# Design review: a minibinder against a HicB-like antitoxin

A tryptophan, the only one in the target sequence, stands on a β-strand in the binding site. The target is a HicB-like antitoxin of toxin-antitoxin system domain-containing protein from Lactobacillaceae, and the binder is an 88-residue minibinder. All structures and binding effects described here are inferred by computation, not observed in experiments.

Target sequence: MQAQMVTYPVILHPDNGEYNVEIPDINNDTWIRGTSAAQALILAKEVIGKTLAGLSELPPATPTNQLPVSDQDIQHLVTVDLSAFRLVEPAE

Starting binder: SLPRKMPEALYRLLKRILREDYGDVIDRLAIGDSARIVPDVEWEGEVYEVTFALTMMPAPGSSDPRARQLEFFIFVRRLPPAERAARQ

A model of the two together, with the target as the first chain:
């Protein structure tokens, strides 16, 4: 099993004690919102893994200094092992 | 493409659905337990796959160790027309 580690920025936008979660390099007609920053990052890893594990080419990660963020936003780099999200191929 | 931020009207609808349609799931969660519920939701002519990711936590600031508070995240994905047809 070959590990495939990828890293993408995740932005937490605070909103009335909750967080809207943005994953800038993954534009899949999705929204993520909830009550806990720690849980937001766990879910973002799952979204990244499930979205990208089936792709032959991966989107480039936007460097964090190029993200259009406000001072209230929380930026986090998230590293995901995509091999953990792939379906196991049948053994020959 | 969708707006960057979930519309407030949709978020209010989804919280209402969670509480009104899935209250039995919430009531059964012990502290430390998690659940996921993945309904399809129609809103403003689109169909969305909605994931409610739920975790039951101890209530902060309570003197009762059995007091609990639901933490949740809502993940919404718009279903493209081909995928909508496959689910019917």
């Amino acid at each position: 099993m070959q590990a495939q580690m990828v890293t993408y920025p995740v932005i937490l936008h605070p909103d009335n004690g909750e967080y809207n979660v943005e994953i800038p390099d993954i534009n899949n007609d999705t929204w993520i919102r909830g009550t806990s920053a720690a849980q937001a990052l766990i879910l973002a890893k799952e979204v990244i893994g499930k979205t990208l594990a089936g792709l032959s080419e991966l989107p480039p990660a936007t460097p964090t200094n190029q993200l259009p963020v406000s001072d209230q936003d929380i930026q986090h780099l998230v590293t995901v092992d995509l091999s953990a999200f792939r379906l196991v191929e049948p053994a020959e | 493409s969708l707006p960057r931020k979930m519309p407030e009207a949709l978020y209010r609808l989804l919280k209402r659905i969670l509480r009104e349609d899935y209250g039995d799931v919430i009531d059964r969660l012990a502290i430390g337990d998690s659940a996921r519920i993945v309904p399809d939701v129609e809103w403003e002519g689109e169909v969305y796959e909605v994931t409610f990711a739920l975790t039951m936590m101890p209530a902060p600031g309570s003197s009762d160790p059995r007091a609990r508070q639901l933490e949740f995240f809502i993940f919404v994905r718009r279903l493209p027309p081909a995928e909508r047809a496959a689910r019917q």

That tryptophan is target Trp31, and the binder's N-terminal loop, first helix and sheet gather around it. The binder's fourth strand pairs with the target backbone between Asp29 and Thr35 and turns side chains toward the target helix bearing Gln39, Leu43 and Val47. Each variant is compared with the baseline, the best design up to that point.

## The fourth strand near target Ser36

The first variant carries p.Phe73Asn. Binder Phe73 lies between the target's sheet and helix, touching Val21, Ile32, Arg33, Gly34, Gln39, Ala40 and Leu43. Should the binder carry this edit, its affinity is predicted to rise sharply, and the variant becomes the baseline. Asn73 still meets target Gly34, Gln39, Ala40 and Leu43. Its side chain hydrogen-bonds to the Ser36 backbone, and its own backbone to Gln39. A likely reason for the gain is that a compact side chain fits where an aromatic ring crowds the paired strands.

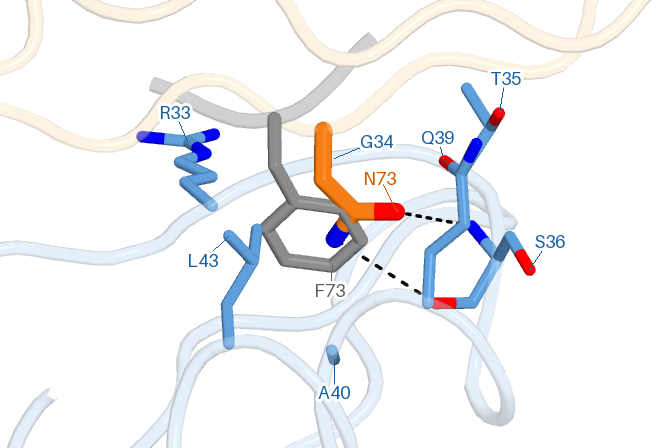
The p.Phe73Asn edit, with the old side chain in gray, the new one in orange, and target residues including Gly34, Ser36, Gln39 and Leu43 in blue. Here and below, any dashes link polar atoms that lie close in one sampled model; the discussion ignores those that don't recur across predictions.

On the same strand, p.Glu71Trp replaces a glutamate that rests against target Ser36 and hydrogen-bonds to it. The computed result is weaker binding, so Glu71 stays. The tryptophan touches Ser36 without the hydrogen bond, and a bulky, mostly nonpolar ring may suit this polar loop less well than a flexible carboxylate.

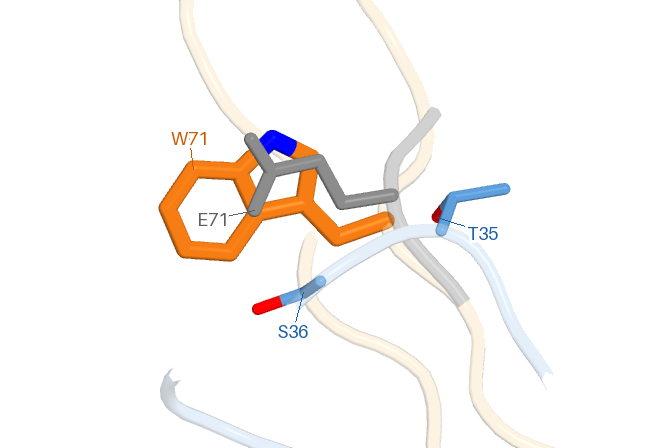
The p.Glu71Trp edit beside target Thr35 and Ser36.

## The Trp31 face and the periphery

The edit p.Tyr48Ile removes a ring on the binder's third strand that leans on target Trp31. The predicted binding call is no change, and the baseline stands. Ile48 has no stable target contact. Binder Leu2 loses Asp29 and Trp31, and Pro3 stops packing against Trp31, while binder Arg78 gains contact with it. The many neighbors of Trp31 may compensate for one another.

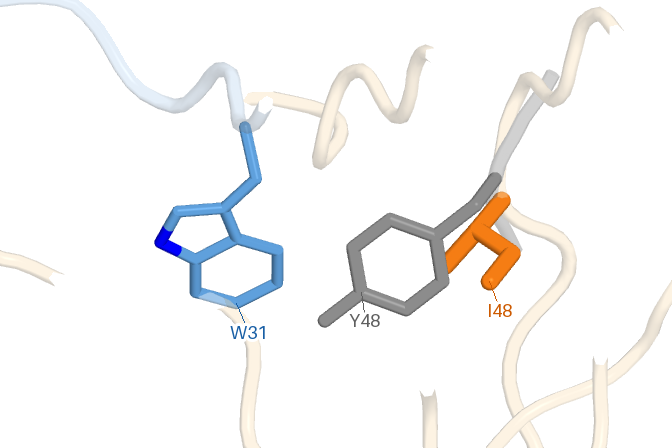
The p.Tyr48Ile edit with target Trp31.

On the fourth strand, p.Arg78His changes a residue that lies against target Asp29, forming both a salt bridge and a backbone hydrogen bond with it. Think of this as a neutral edit for predicted binding; it is not kept. His78 retains the contact and the backbone bond but not the salt bridge, which suggests that this charge pair adds little.

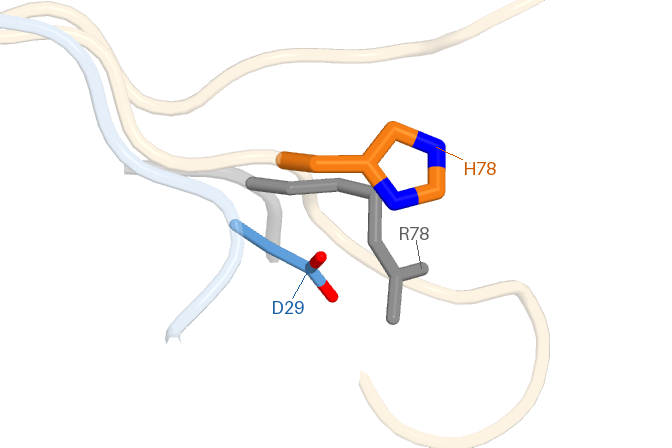
The p.Arg78His edit with target Asp29.

The next variant, p.Pro60Leu, alters a binder loop residue with no lasting target contact. With this edit, affinity is expected to hold steady, and Pro60 remains. Leucine does not engage the target either, and the rigidity of proline appears dispensable here.

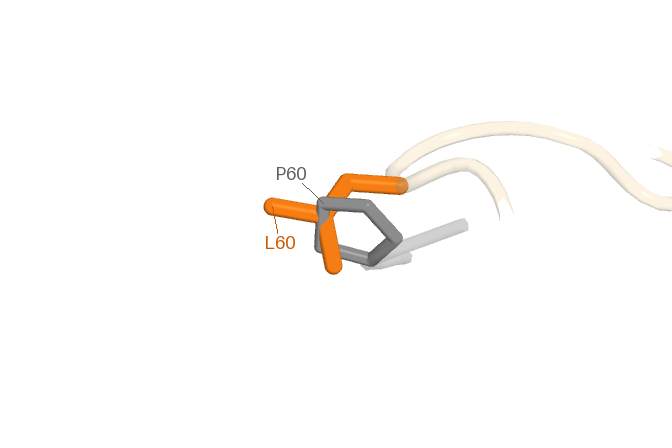
The p.Pro60Leu edit, with no target residue near enough to draw.

In the first helix, p.Tyr11Asp replaces a tyrosine that hydrogen-bonds to target Glu18 and touches both Glu18 and Arg33. Computed binding is essentially unaltered, so the baseline stays. Asp11 forms a salt bridge with Arg33 but sits near the negative Glu18. Binder Glu8 loses its own bridge to Arg33, along with its unfavorable approach to target Asp15. Elsewhere in the binder, Lys5 pairs with Asp15, Leu2 reaches Thr30, and Lys15 nears the positive Arg33. These gains and losses plausibly cancel.

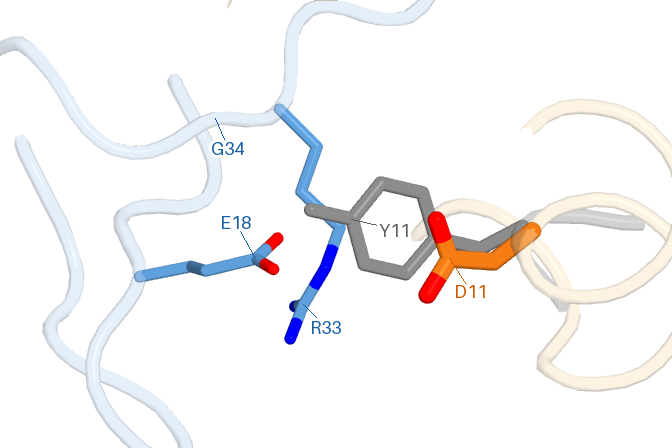
The p.Tyr11Asp edit with target Glu18, Arg33 and Gly34.

## Both faces of the paired strands

The edit p.Phe75Leu concerns a fourth-strand residue seated on a largely nonpolar patch of target Thr30, Ile32 and Val47. The modelled binding call is a gain, and Leu75 joins Asn73 in the baseline. Leucine touches the same residues, while binder Glu71 loses its hydrogen bond to Ser36 and Asn73 loses contact with Leu43. The contacts do not explain the gain, though a smaller hydrophobic side chain may settle more easily into the patch. The result also suggests that the lost hydrogen bond is not the whole reason for the cost of Trp71.

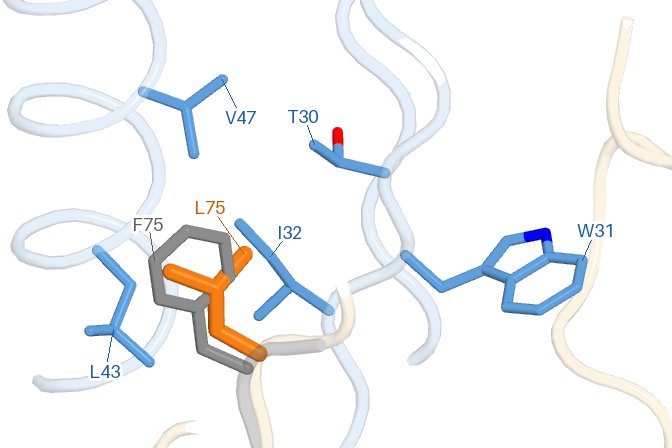
The p.Phe75Leu edit among target Thr30, Trp31, Ile32, Leu43 and Val47.

In the N-terminal loop, p.Pro7Arg replaces a proline lying against target Trp31. It is best read as neutral for predicted binding and is set aside. Arg7 still touches Trp31, and binder Tyr11 now does too, but Leu2 lets go of target Asp29 and Trp31, and Pro3 loses its backbone hydrogen bond to Trp31. The loop seems able to rearrange at little cost.

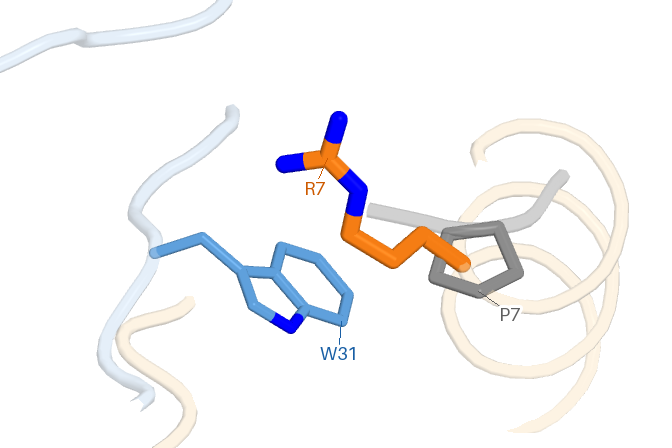
The p.Pro7Arg edit beside target Trp31.

The edit p.Val76Met falls where the fourth strand pairs with the backbone of target Trp31, with the valine also packed against that residue. Should the binder carry methionine here, its predicted affinity falls, so Val76 stays. Met76 keeps both interactions, leaving no obvious cause in the contacts. Valine's short, β-branched side chain favors a strand and may hold this pairing better than long, flexible methionine.

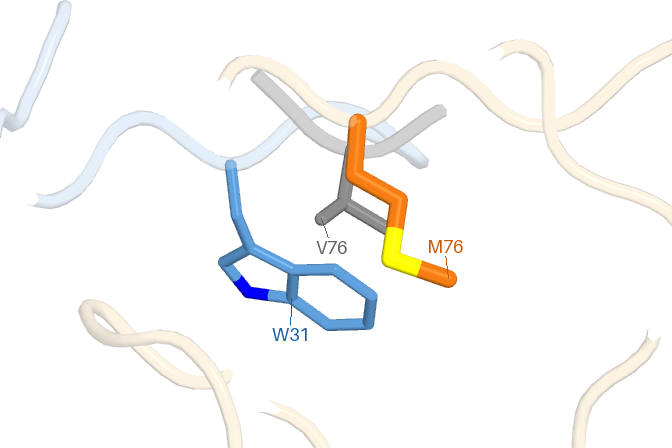
The p.Val76Met edit with target Trp31.

In the first helix, p.Lys15Ala trims a lysine that only grazes target Glu18. The computation gives about the same binding, and the edit is not adopted. Ala15 makes no persistent target contact, so the lysine's attraction to Glu18 is probably marginal.

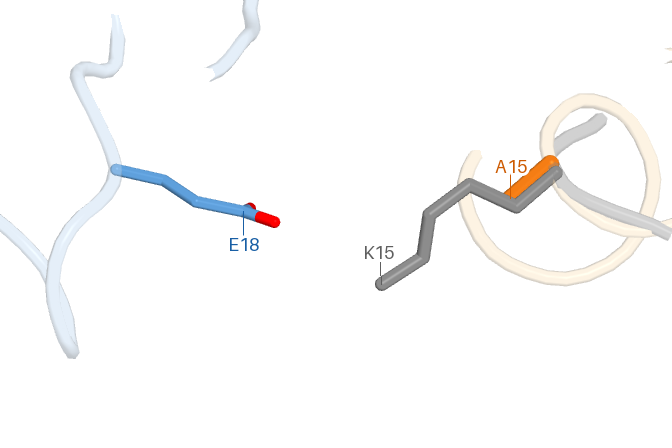
The p.Lys15Ala edit with target Glu18.

## Between the target's sheet and helix

The edit p.Asn73Val replaces the binder asparagine that now touches target Gly34, Gln39 and Ala40 and hydrogen-bonds to the Ser36 backbone. The predicted call is no change in binding, and Asn73 stays. Valine contacts Ser36, Gln39, Ala40 and Leu43 without that bond. Binder Ala53 loses Gln39 and Leu43, and Arg4 no longer packs against target Glu22. Since a small nonpolar residue does as well as a small polar one, size probably matters more here than hydrogen bonding.

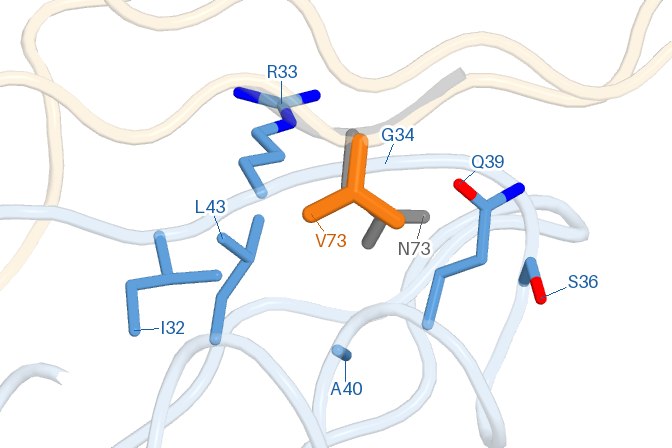
The p.Asn73Val edit with target residues including Gly34, Ser36, Gln39, Ala40 and Leu43.

The variant p.Asn73Trp starts from the same asparagine and the same contacts. Think of it as a large downgrade to predicted binding; the baseline is unchanged. Trp73 keeps a hydrogen bond to the Ser36 backbone and spreads over target Tyr19, Val21, Ile32, Arg33, Gly34, Ser36, Gln39, Ala40 and Leu43, while binder Ala53 loses Gln39 and Leu43. Phenylalanine and tryptophan both reach further than asparagine or valine, and both fare far worse. Their broad contact probably reflects crowding of a tight space.

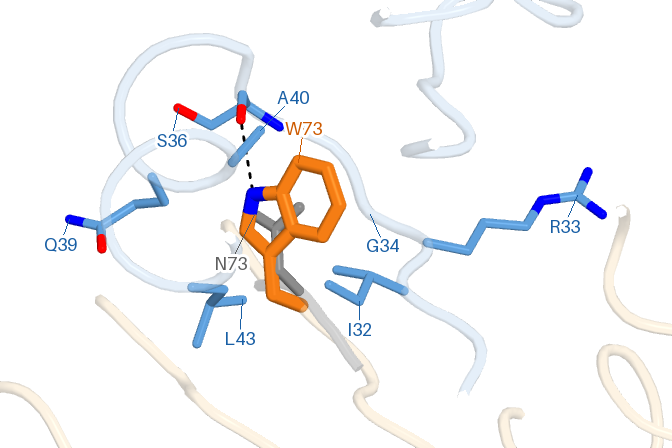
The p.Asn73Trp edit with target residues including Ile32, Arg33, Ser36, Gln39 and Leu43.

## Around target Arg33 and Glu22

The edit p.Met6Val shortens a binder loop residue that rests on target Trp31. If the binder carries it, modelled affinity holds steady, and Met6 is retained. Val6 touches both Trp31 and Arg33, while binder Pro3 and Leu10 lose their packing with Trp31 and Arg77 loses target Thr30. Again, the cluster around the tryptophan appears adaptable.

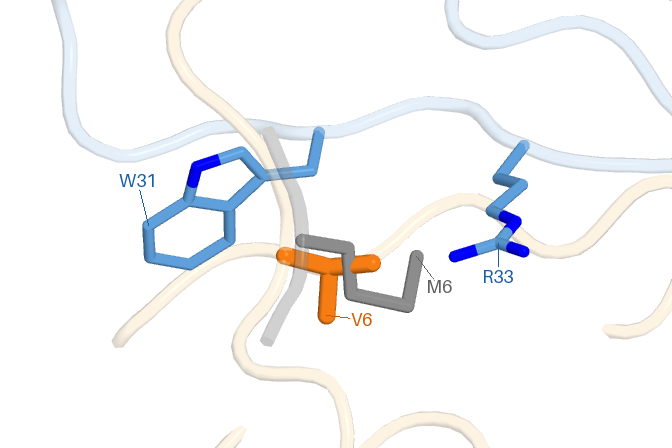
The p.Met6Val edit with target Trp31 and Arg33.

In the same loop, p.Arg4Lys replaces an arginine that lies along target Glu22 and forms a salt bridge with it. Binding is computed to be much the same, so Arg4 stays. Lys4 only brushes Glu22 and Trp31. The lost bridge may be worth little because water competes well for charges on a protein surface.

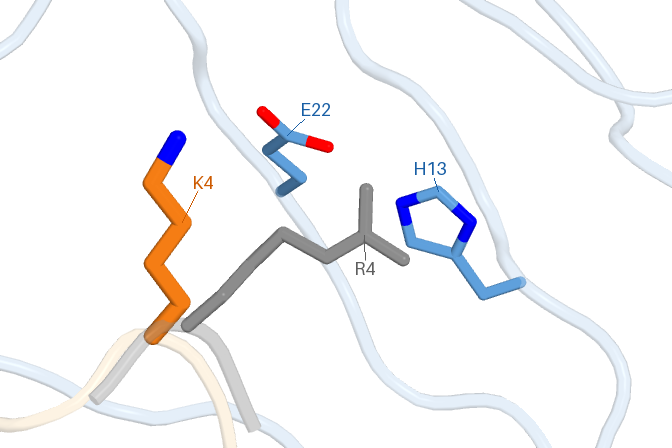
The p.Arg4Lys edit with target His13 and Glu22.

On the fourth strand, p.Ile74Leu changes a residue whose link to the target is a backbone hydrogen bond with Arg33. The computed binding call is no change, and Ile74 remains. Leu74 preserves the bond, although binder Arg4 loses its packing with Glu22. A contact made through the backbone is presumably indifferent to so similar a side chain.

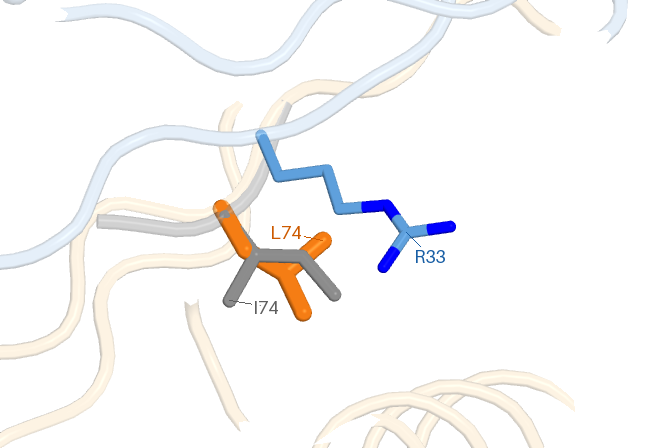
The p.Ile74Leu edit beside target Arg33.

The edit p.Tyr11Gln returns to the helix tyrosine that hydrogen-bonds to target Glu18 and touches Glu18 and Arg33. It counts as neutral for predicted binding and is not carried forward. Gln11 contacts and hydrogen-bonds to Arg33. Binder Glu8 loses its bridge to Arg33, Lys5 its backbone bond to Trp31, and Arg4 its packing with Glu22, while Leu2 gains Thr30 and Lys15 approaches the like-charged Arg33. With tyrosine, aspartate and glutamine all comparable, this polar edge seems to accept several arrangements.

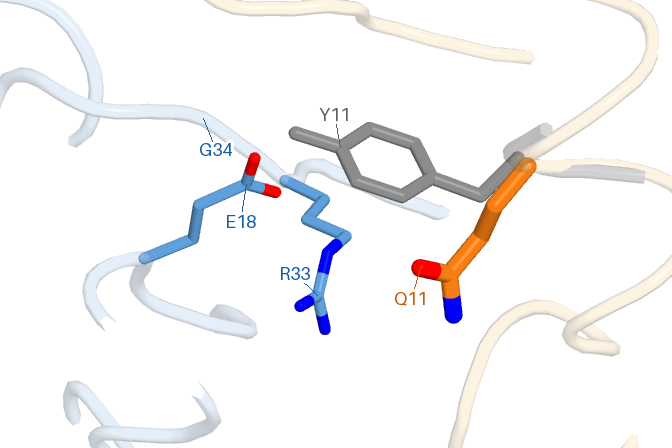
The p.Tyr11Gln edit with target Glu18, Arg33 and Gly34.

## The whole interface

The best design overall is p.Phe73Asn/p.Phe75Leu. It is predicted to bind far better than the starting binder, and its interface is modelled with confidence.

Final binder: SLPRKMPEALYRLLKRILREDYGDVIDRLAIGDSARIVPDVEWEGEVYEVTFALTMMPAPGSSDPRARQLEFNILVRRLPPAERAARQ

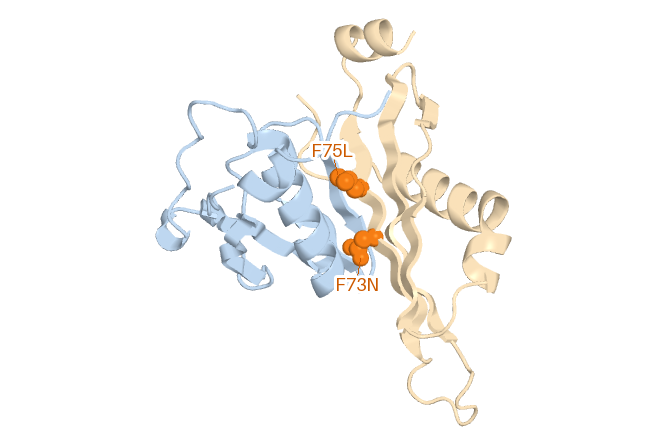
The final complex, with the target in pale blue, the binder in pale orange and the side chains of p.Phe73Asn/p.Phe75Leu as orange spheres.

The predictions favor a binder built around strand pairing, with the backbones of binder positions 72, 74, 76 and 78 bonded to target Thr35, Arg33, Trp31 and Asp29, respectively. Along that strand they favor a compact residue at 73, either asparagine or valine, and leucine at 75 against target Thr30, Ile32 and Val47. They also prefer valine at 76 beside Trp31 and glutamate at 71 beside Ser36.

The binder's other contacts with Trp31, and the surface charge pairs that are varied here, tolerate single edits, although that does not show they could all be removed together. What the predictions disfavor is excess bulk on the pairing strand: above all phenylalanine or tryptophan at 73, and also phenylalanine at 75, methionine at 76 and tryptophan at 71.